# Designing a minibinder against a Galbibacter oxidoreductase

A tryptophan on a helix, its broad indole ring flanked by charged and polar side chains, was the most distinctive residue of this site. The target was the coenzyme F420-dependent NADP oxidoreductase from Galbibacter, possibly one domain of it, and the binder had 75 residues. All structures were computed, and every effect described came from a model's assessment of the interface rather than from measurement.

Target sequence: MKPKTITIIGEYENFPQILLEDLIAQDLQLLFISAGQQKDARFIEKFDELETLAELEFISCEKQACWEADVIILYNPSVIQSKILERIREVATQKTILIISTQSTTINFKALLPHSKVIEIQEKEIKEDTLNTYFSLGEKKVSTPLDSH

Starting binder: MEEEEFKIRNPERFIENKIEWLEEEKEKAGIDIDQDIEDVRESLEEKVDEGVDPIEINRWFLERSDEIIEIYKNR

Modelled complex:
């Protein structure tokens, strides 16, 4: 059983804490886009205080990180660049892509990334069960049926 | 600048992600393409084993998936 790879693109320092804590508590490989050695190191130090099962890596190339991914999370992409979507389009295929926006946008991400499953949410919609709602990562819980109450 | 070389580090997951995508297309279209999907899986396995450029595998897969769905829509 090999862990899924989840790539997070965007300003990882501002990434929603509730999602981050949920991700690092799972057996996953998390890829972040490097923001420089000092920032990356400070970010990693935060996890020494948290229960962390995931393996974290920082990668310089967005295209390579998206290639490796099973799931891509685009955090607040409306201000980043339309060119990032062009750069990753060829490799962001047959992935699950979660787009988290901090403000409304008119960008049609499904048209720009037509060969992946694109899910768009606003940051204010994030809850404790957001990952289960969108990733089907918990479908392996045969010992805990969803409607066993 | 320079092009990165894209490698398949997990062949099984690479193939399963594509098969799952095609299974979802099957469910959306409500068509019986189980044999076509198995043929695609075998082709993906061959291309990965032969070391075909992963970007070429992606292009082949999308073209083949479109063909499969179009054939069934015209039946």
């Amino acid at each position: 059983m090999k862990p899924k790879t989840i790539t997070i693109i965007g300003e990882y320092e501002n990434f929603p804490q509730i999602l981050l804590e949920d991700l690092i508590a799972q057996d996953l490989q998390l890829l972040f886009i490097s923001a420089g050695q000092q920032k990356d190191a400070r970010f990693i130090e935060k996890f020494d205080e948290l229960e962390t099962l995931a393996e974290l890596e920082f990668i310089s190339c967005e295209k390579q990180a998206c290639w490796e991914a099973d799931v891509i999370i685009l955090y607040n992409p409306s201000v980043i660049q339309s060119k990032i979507l062009e750069r990753i389009r060829e490799v962001a295929t047959q992935k699950t892509i979660l787009i988290i926006s901090t403000q409304s946008t008119t960008i049609n991400f499904k048209a720009l990334l037509p060969h992946s499953k694109v899910i768009e949410i606003q940051e204010k919609e994030i809850k404790e069960d957001t990952l289960n709602t969108y990733f089907s990562l918990g479908e392996k819980k045969v010992s805990t049926p969803l409607d066993s109450h | 600048m320079e092009e990165e070389e894209f490698k398949i580090r997990n062949p099984e997951r690479f193939i399963e992600n594509k098969i799952e995508w095609l299974e979802e297309e099957k469910e959306k279209a409500g068509i019986d393409i189980d044999q076509d999907i198995e043929d695609v899986r075998e082709s993906l396995e061959e291309k990965v084993d032969e070391g075909v450029d992963p970007i070429e595998i992606n292009r082949w897969f999308l073209e083949r998936s479109d063909e499969i769905i179009e054939i069934y829509k015209n039946r």

Initially, binder F6, F14 and P54 packed on that tryptophan, target W67. Binder R9 and R13 paired with target E68 and D70, while binder K18, W21 and F61 lay against target Q94. Each variant was built on, and compared with, the best design so far, called the reference. Below, residues belong to the binder unless marked as the target's.

## E24D and I55V

E24D with I55V was predicted to favor binding. In helix 1, E24 had grazed target K117, whereas the shorter aspartate found no steady partner. In helix 3, I55 had packed on target E90, whereas valine only brushed target W67. The benefit may have been indirect, since loop residue R9 gained a salt bridge to target E57. Both replacements entered the reference.

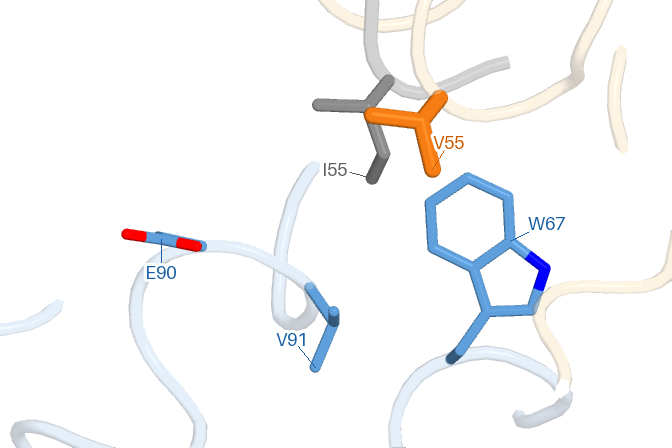
I55V near target W67, E90 and V91, with the old side chain gray, the new one orange and target residues blue. The close-ups each come from a single predicted structure, whose polar contacts are dashed; the description keeps to bonds found in a majority of the models.

## E4R, E5I and K18E

The E4R, E5I and K18E variant was strongly affinity-reducing in the prediction, and no reliable complex emerged. The two loop glutamates had hardly met the target, but K18 had packed on and hydrogen-bonded to target Q94. Reversing its charge was a plausible cause, though not an isolated one.

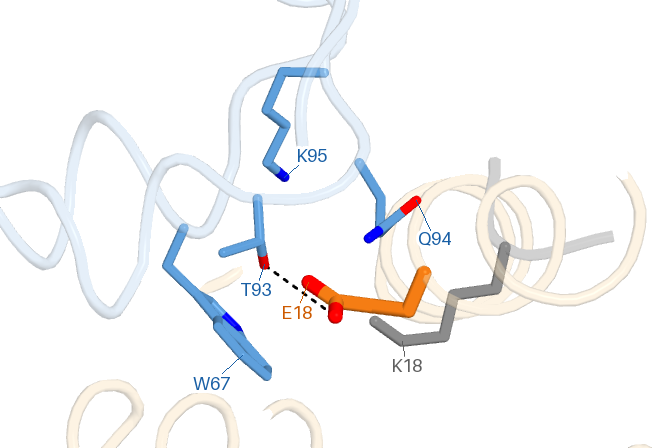
K18E with target W67, T93, Q94 and K95.

## E4D and K18T

With E4D and K18T in place, the binder was predicted to fall far below the reference. Threonine preserved both interactions with target Q94, and D4 had no steady contact. The local changes explained little, although elsewhere R9 lost its bridge to target E57.

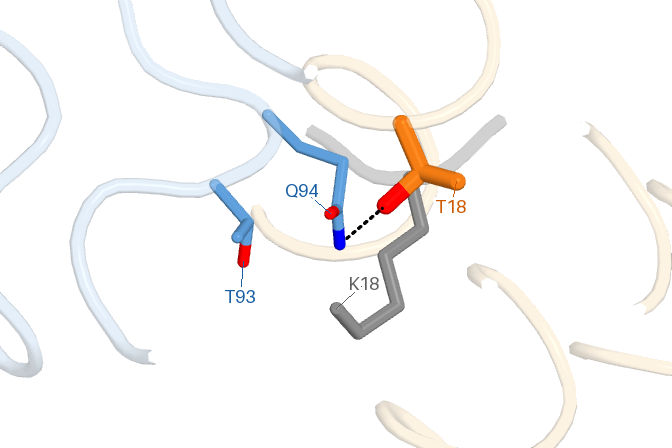
K18T beside target T93 and Q94.

## K7P and N17S

The K7P and N17S variant might well bind more tightly than the reference, according to the model. K7 had packed on target E68 and made a backbone hydrogen bond to target W67; proline merely skimmed target Q64. Serine kept the hydrogen bond from position 17 to target D70.

The pose shifted, bringing I8 onto target W67 and K18 to the backbone of target T93. Proline restricts backbone rotation and may have helped shape the loop, but its share could not be separated from serine's. Both were carried forward.

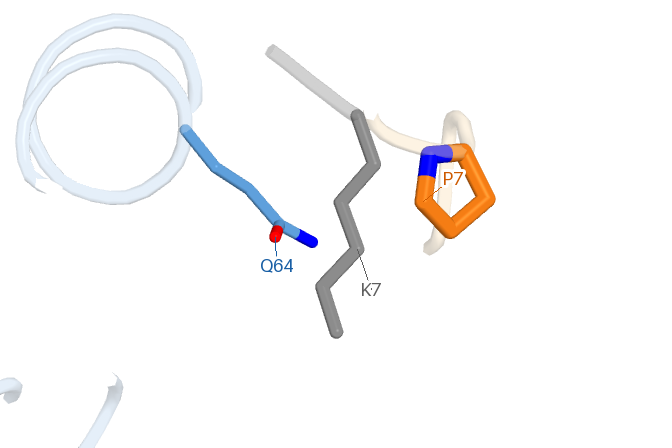
K7P near target Q64, with the old binder overlaid on the new pose.

## N58A and S65K

N58A with S65K, both in helix 3, was predicted to disfavor binding heavily, leaving the binder's placement uncertain. N58 had hydrogen-bonded to target W67 and T93 and to the backbone of target E90 and V91, which alanine's methyl group cannot do. Lysine also displaced a compact serine bonded to target Q94. Either loss could have mattered.

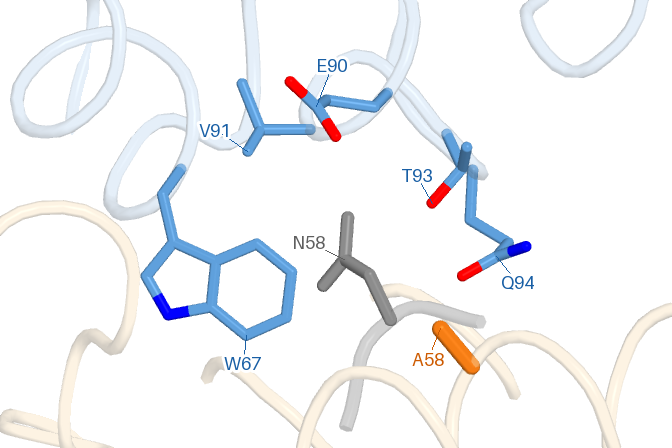
N58A among target W67, E90, V91, T93 and Q94.

## E4M and R9P

The E4M and R9P variant was computed to reduce affinity sharply. Position 4 stayed clear of the target. Proline packed on target W67 and E68 and made a backbone hydrogen bond to target K2, but gave up arginine's salt bridges to target E57 and E68. As the pose moved, I8 and F14 left target W67, suggesting that the new packing was poor compensation.

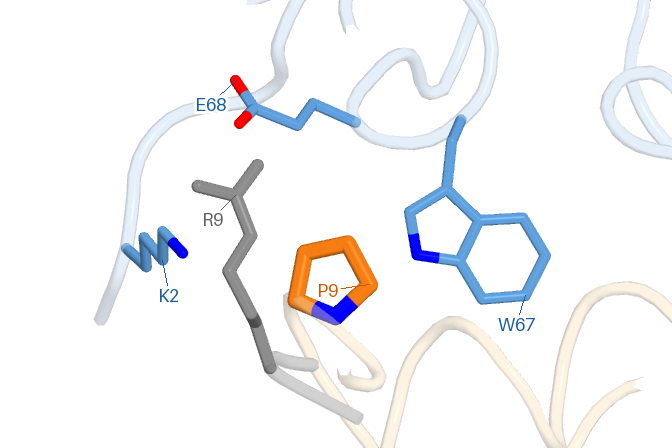
R9P with target K2, W67 and E68, the old binder overlaid on the new pose.

## E3D, R13Q and P54M

With E3D, R13Q and P54M, the binder greatly underperformed the reference in the model and could not be placed with confidence. E3 had paired with target K63, R13 with target D70, and P54 had rested on target W67. Shortening an acid, neutralizing a base and replacing a rigid ring put all three contacts at risk together.

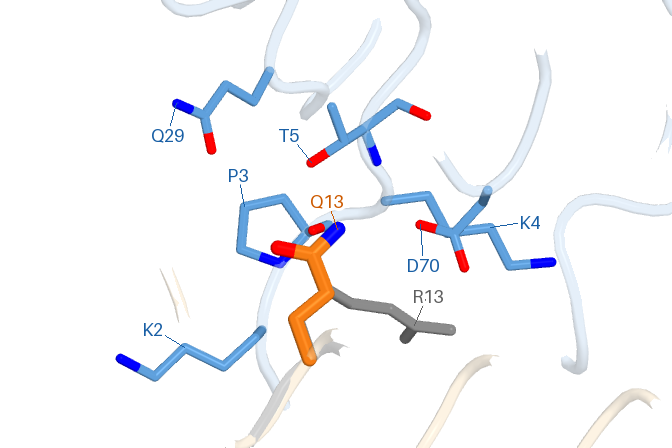
R13Q near target K2, K4 and D70, with the variant overlaid on the earlier pose.

## R9Y, F14M and S65Q

The R9Y, F14M and S65Q variant was expected to bind far less tightly, and its pose was unresolved. Tyrosine could not supply R9's charge to target E57 and E68, methionine removed an aromatic partner of target W67, and glutamine lengthened the side chain that had bonded to target Q94. Their separate costs were unknown.

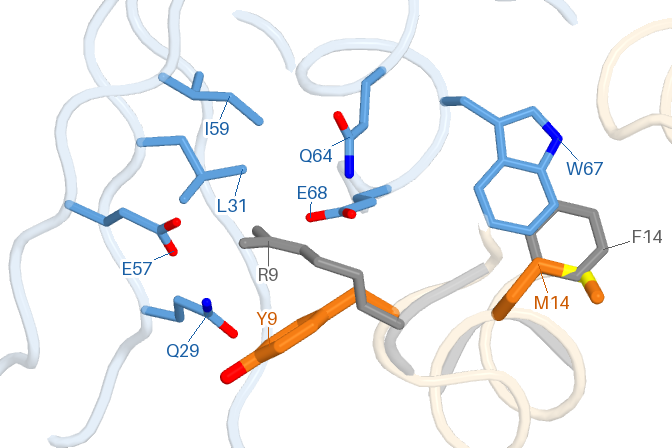
R9Y and F14M near target E57, W67 and E68, with the variant overlaid on the earlier pose.

## E3R, N10D and F14L

Together, E3R, N10D and F14L were predicted to disfavor binding. Arginine forfeited E3's salt bridge to target K63, while aspartate turned a glancing contact with target K2 into a new bridge. Leucine still packed on target W67 and also reached target E68. However, K18 lost its bonds to the target backbone, so the losses apparently outweighed the gains.

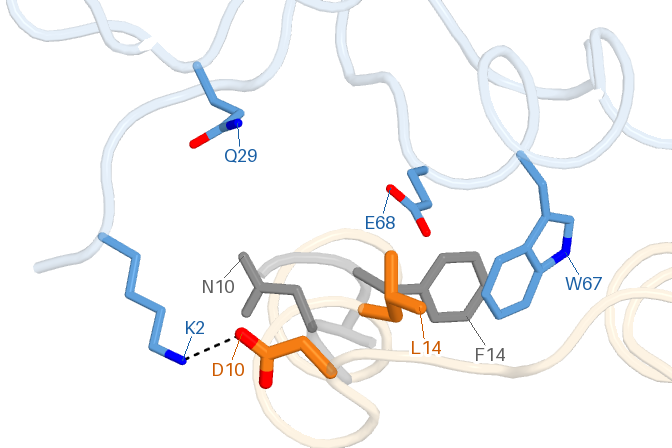
F14L and N10D with target K2, Q29, W67 and E68.

## P7D, V55I and L62A

The P7D, V55I and L62A variant lowered predicted affinity by a large margin. Position 7 still grazed target Q64, and both valine and isoleucine packed on target E90 in this pose. The clearest change was at 62, where leucine had covered target Q94 and H115 but alanine scarcely reached target T93 and Q94. S65 also lost its bond to target Q94, consistent with a loosened helix 3.

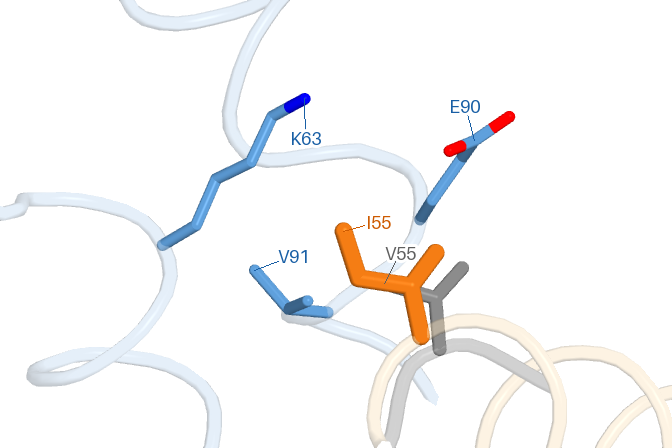
V55I near target K63, E90 and V91.

## P7K, K18I and L62A

With P7K, K18I and L62A, the binder was computed to trail the reference badly, with no dependable binding mode. Lysine restored loop flexibility, and alanine again removed bulk beside target Q94 and H115. Isoleucine's side chain could not donate the hydrogen bonds K18 had made to the backbone of target T93 and Q94. Two neighboring supports were probably weakened at once.

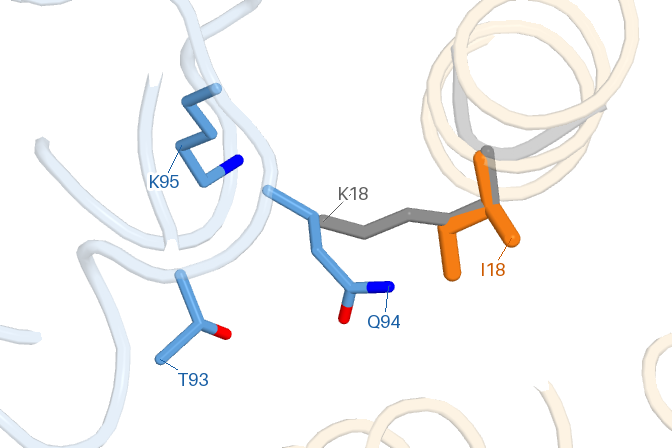
K18I near target T93, Q94 and K95, with the variant overlaid on the earlier pose.

## E4A and R9I

The model suggested that the E4A and R9I variant might well bind less tightly. Position 4 remained out of contact. Isoleucine packed on target L31, I59, Q64 and E68, with a backbone hydrogen bond to the last. Yet both of R9's salt bridges vanished, and F6 and I8 came off target W67. Hydrophobic packing here seemed an incomplete substitute for arginine.

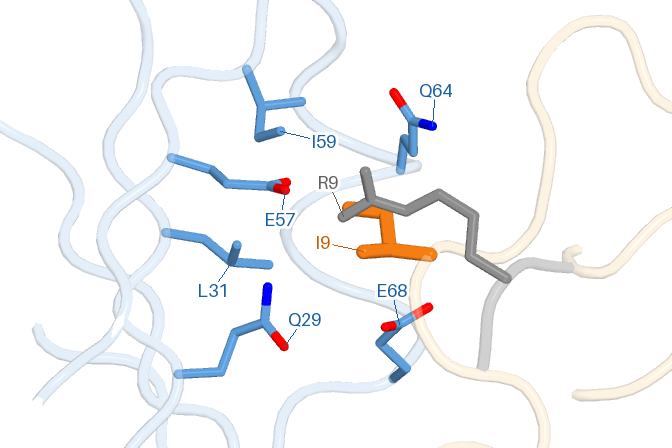
R9I among target L31, E57, I59, Q64 and E68.

## F6H and K18A

F6H with K18A weighed heavily against predicted binding, and no convincing pose was found. F6 had packed on target K63, Q64 and W67, a surface that the smaller, more polar histidine may have suited less well. Alanine simultaneously removed K18's reach to the target backbone.

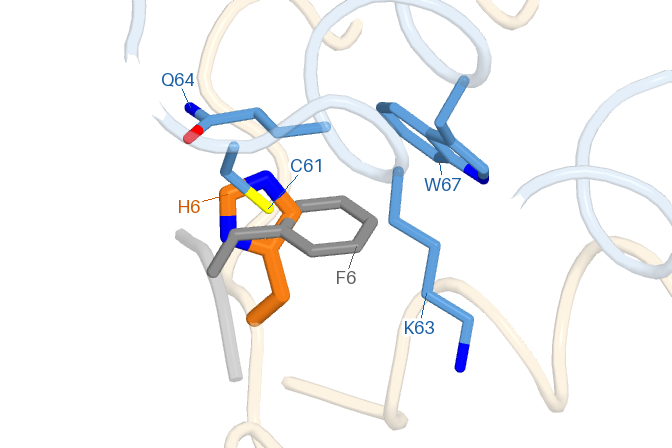
F6H near target C61, K63, Q64 and W67, with the variant overlaid on the earlier pose.

## E4F and F6W

The E4F and F6W variant was strongly affinity-reducing by the model's estimate. Neither new ring held a steady contact, so F6's packing on target K63, Q64 and W67 disappeared. S17 also lost target D70. Tryptophan may have been too large for the space phenylalanine had occupied.

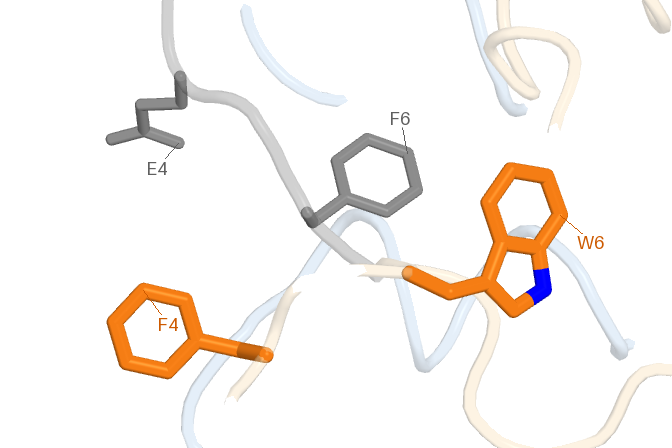
F6W and E4F, with the old binder overlaid on the new pose and no target residue close enough to draw.

## E4P and R13E

With E4P and R13E, the binder was predicted to underperform the reference greatly. Position 4 again had no partner. R13 had packed on target K2 and K4 and bridged to target D70; glutamate kept none of this. The pose shifted and S17 left target D70 too, plausibly because that aspartate repelled the new acid.

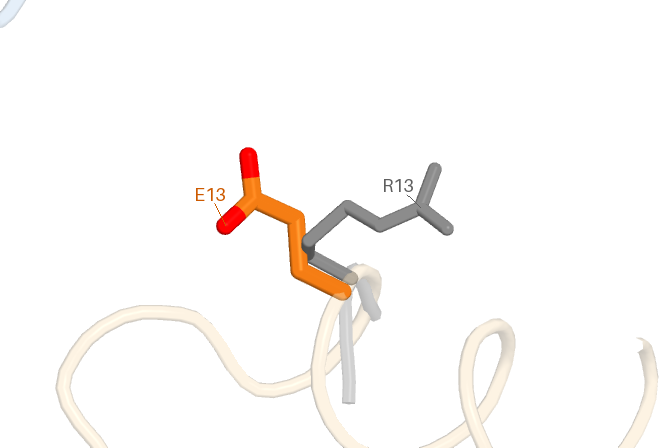
R13E, with the old binder overlaid on the new pose and no target residue close enough to draw.

## E4Q and S17P

The E4Q and S17P variant was expected to bind much less tightly. Glutamine made no steady contact. Proline packed on target Q94 but lacked serine's hydroxyl for target D70. It may also have distorted helix 1, since R13 and K18 both lost contacts.

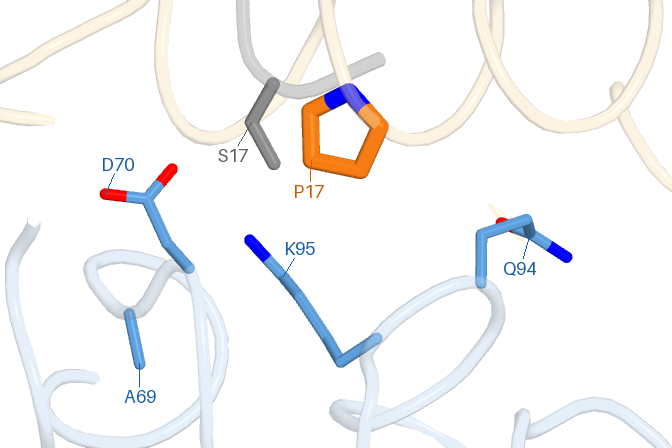
S17P with target A69, D70, Q94 and K95.

## E2S, K28E and K47L

E2S, K28E and K47L together were predicted to favor binding. E2 had lacked a steady partner, whereas serine hydrogen-bonded to target K63. Positions 28 and 47, in helices 1 and 2, had no lasting contacts before or after. F6 gained packing on target V91 and R9 on target L31, although K18 and N58 each lost a hydrogen bond. A better-seated loop was a reasonable inference, but no single replacement could be credited. All three were kept.

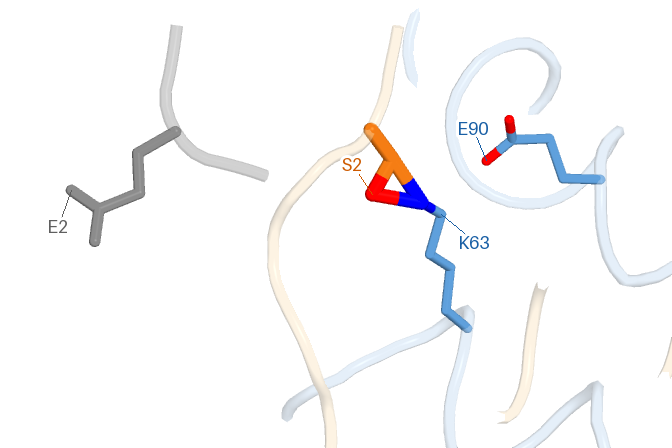
E2S with target K63 and E90, the old binder overlaid on the new pose.

## The resulting design

The best design overall carried E2S, K7P, N17S, E24D, K28E, K47L and I55V. It ranked far above the start in predicted binding, with a confidently modelled interface.

Final binder: MSEEEFPIRNPERFIESKIEWLEDEKEEAGIDIDQDIEDVRESLEELVDEGVDPVEINRWFLERSDEIIEIYKNR

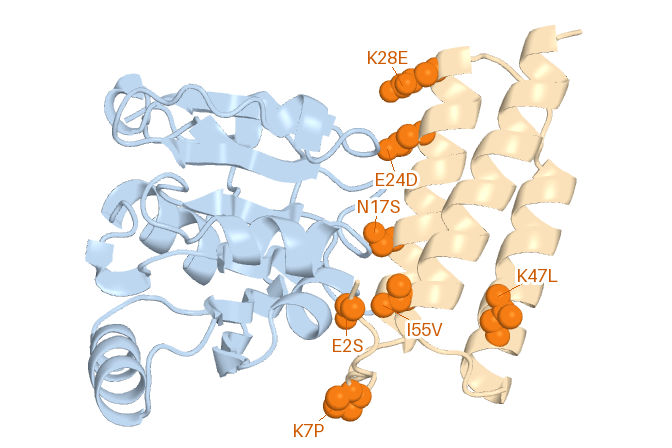
The final complex, with the target pale blue, the binder pale orange and side chains differing from the start as orange spheres.

## What the predictions favored

Because replacements always came in groups, these preferences were inferences. Around target W67, the predictions favored nonpolar packing from F6, I8, F14 and P54, with proline at 7. The acidic patch suited arginines: R9 for target E57 and E68, and R13 for target D70. Small hydroxyl groups served at S17, facing target D70, and S2, facing target K63.

Along the target loop from E90 to Q94, the favored design offered hydrogen bonds from K18, N58 and S65, with packing from W21, V55, F61 and L62. The changes to avoid were removing either arginine's charge, resizing F6, putting proline at 17, trimming L62, and replacing K18 or N58. Position 4 offered no steady contact with any side chain tried.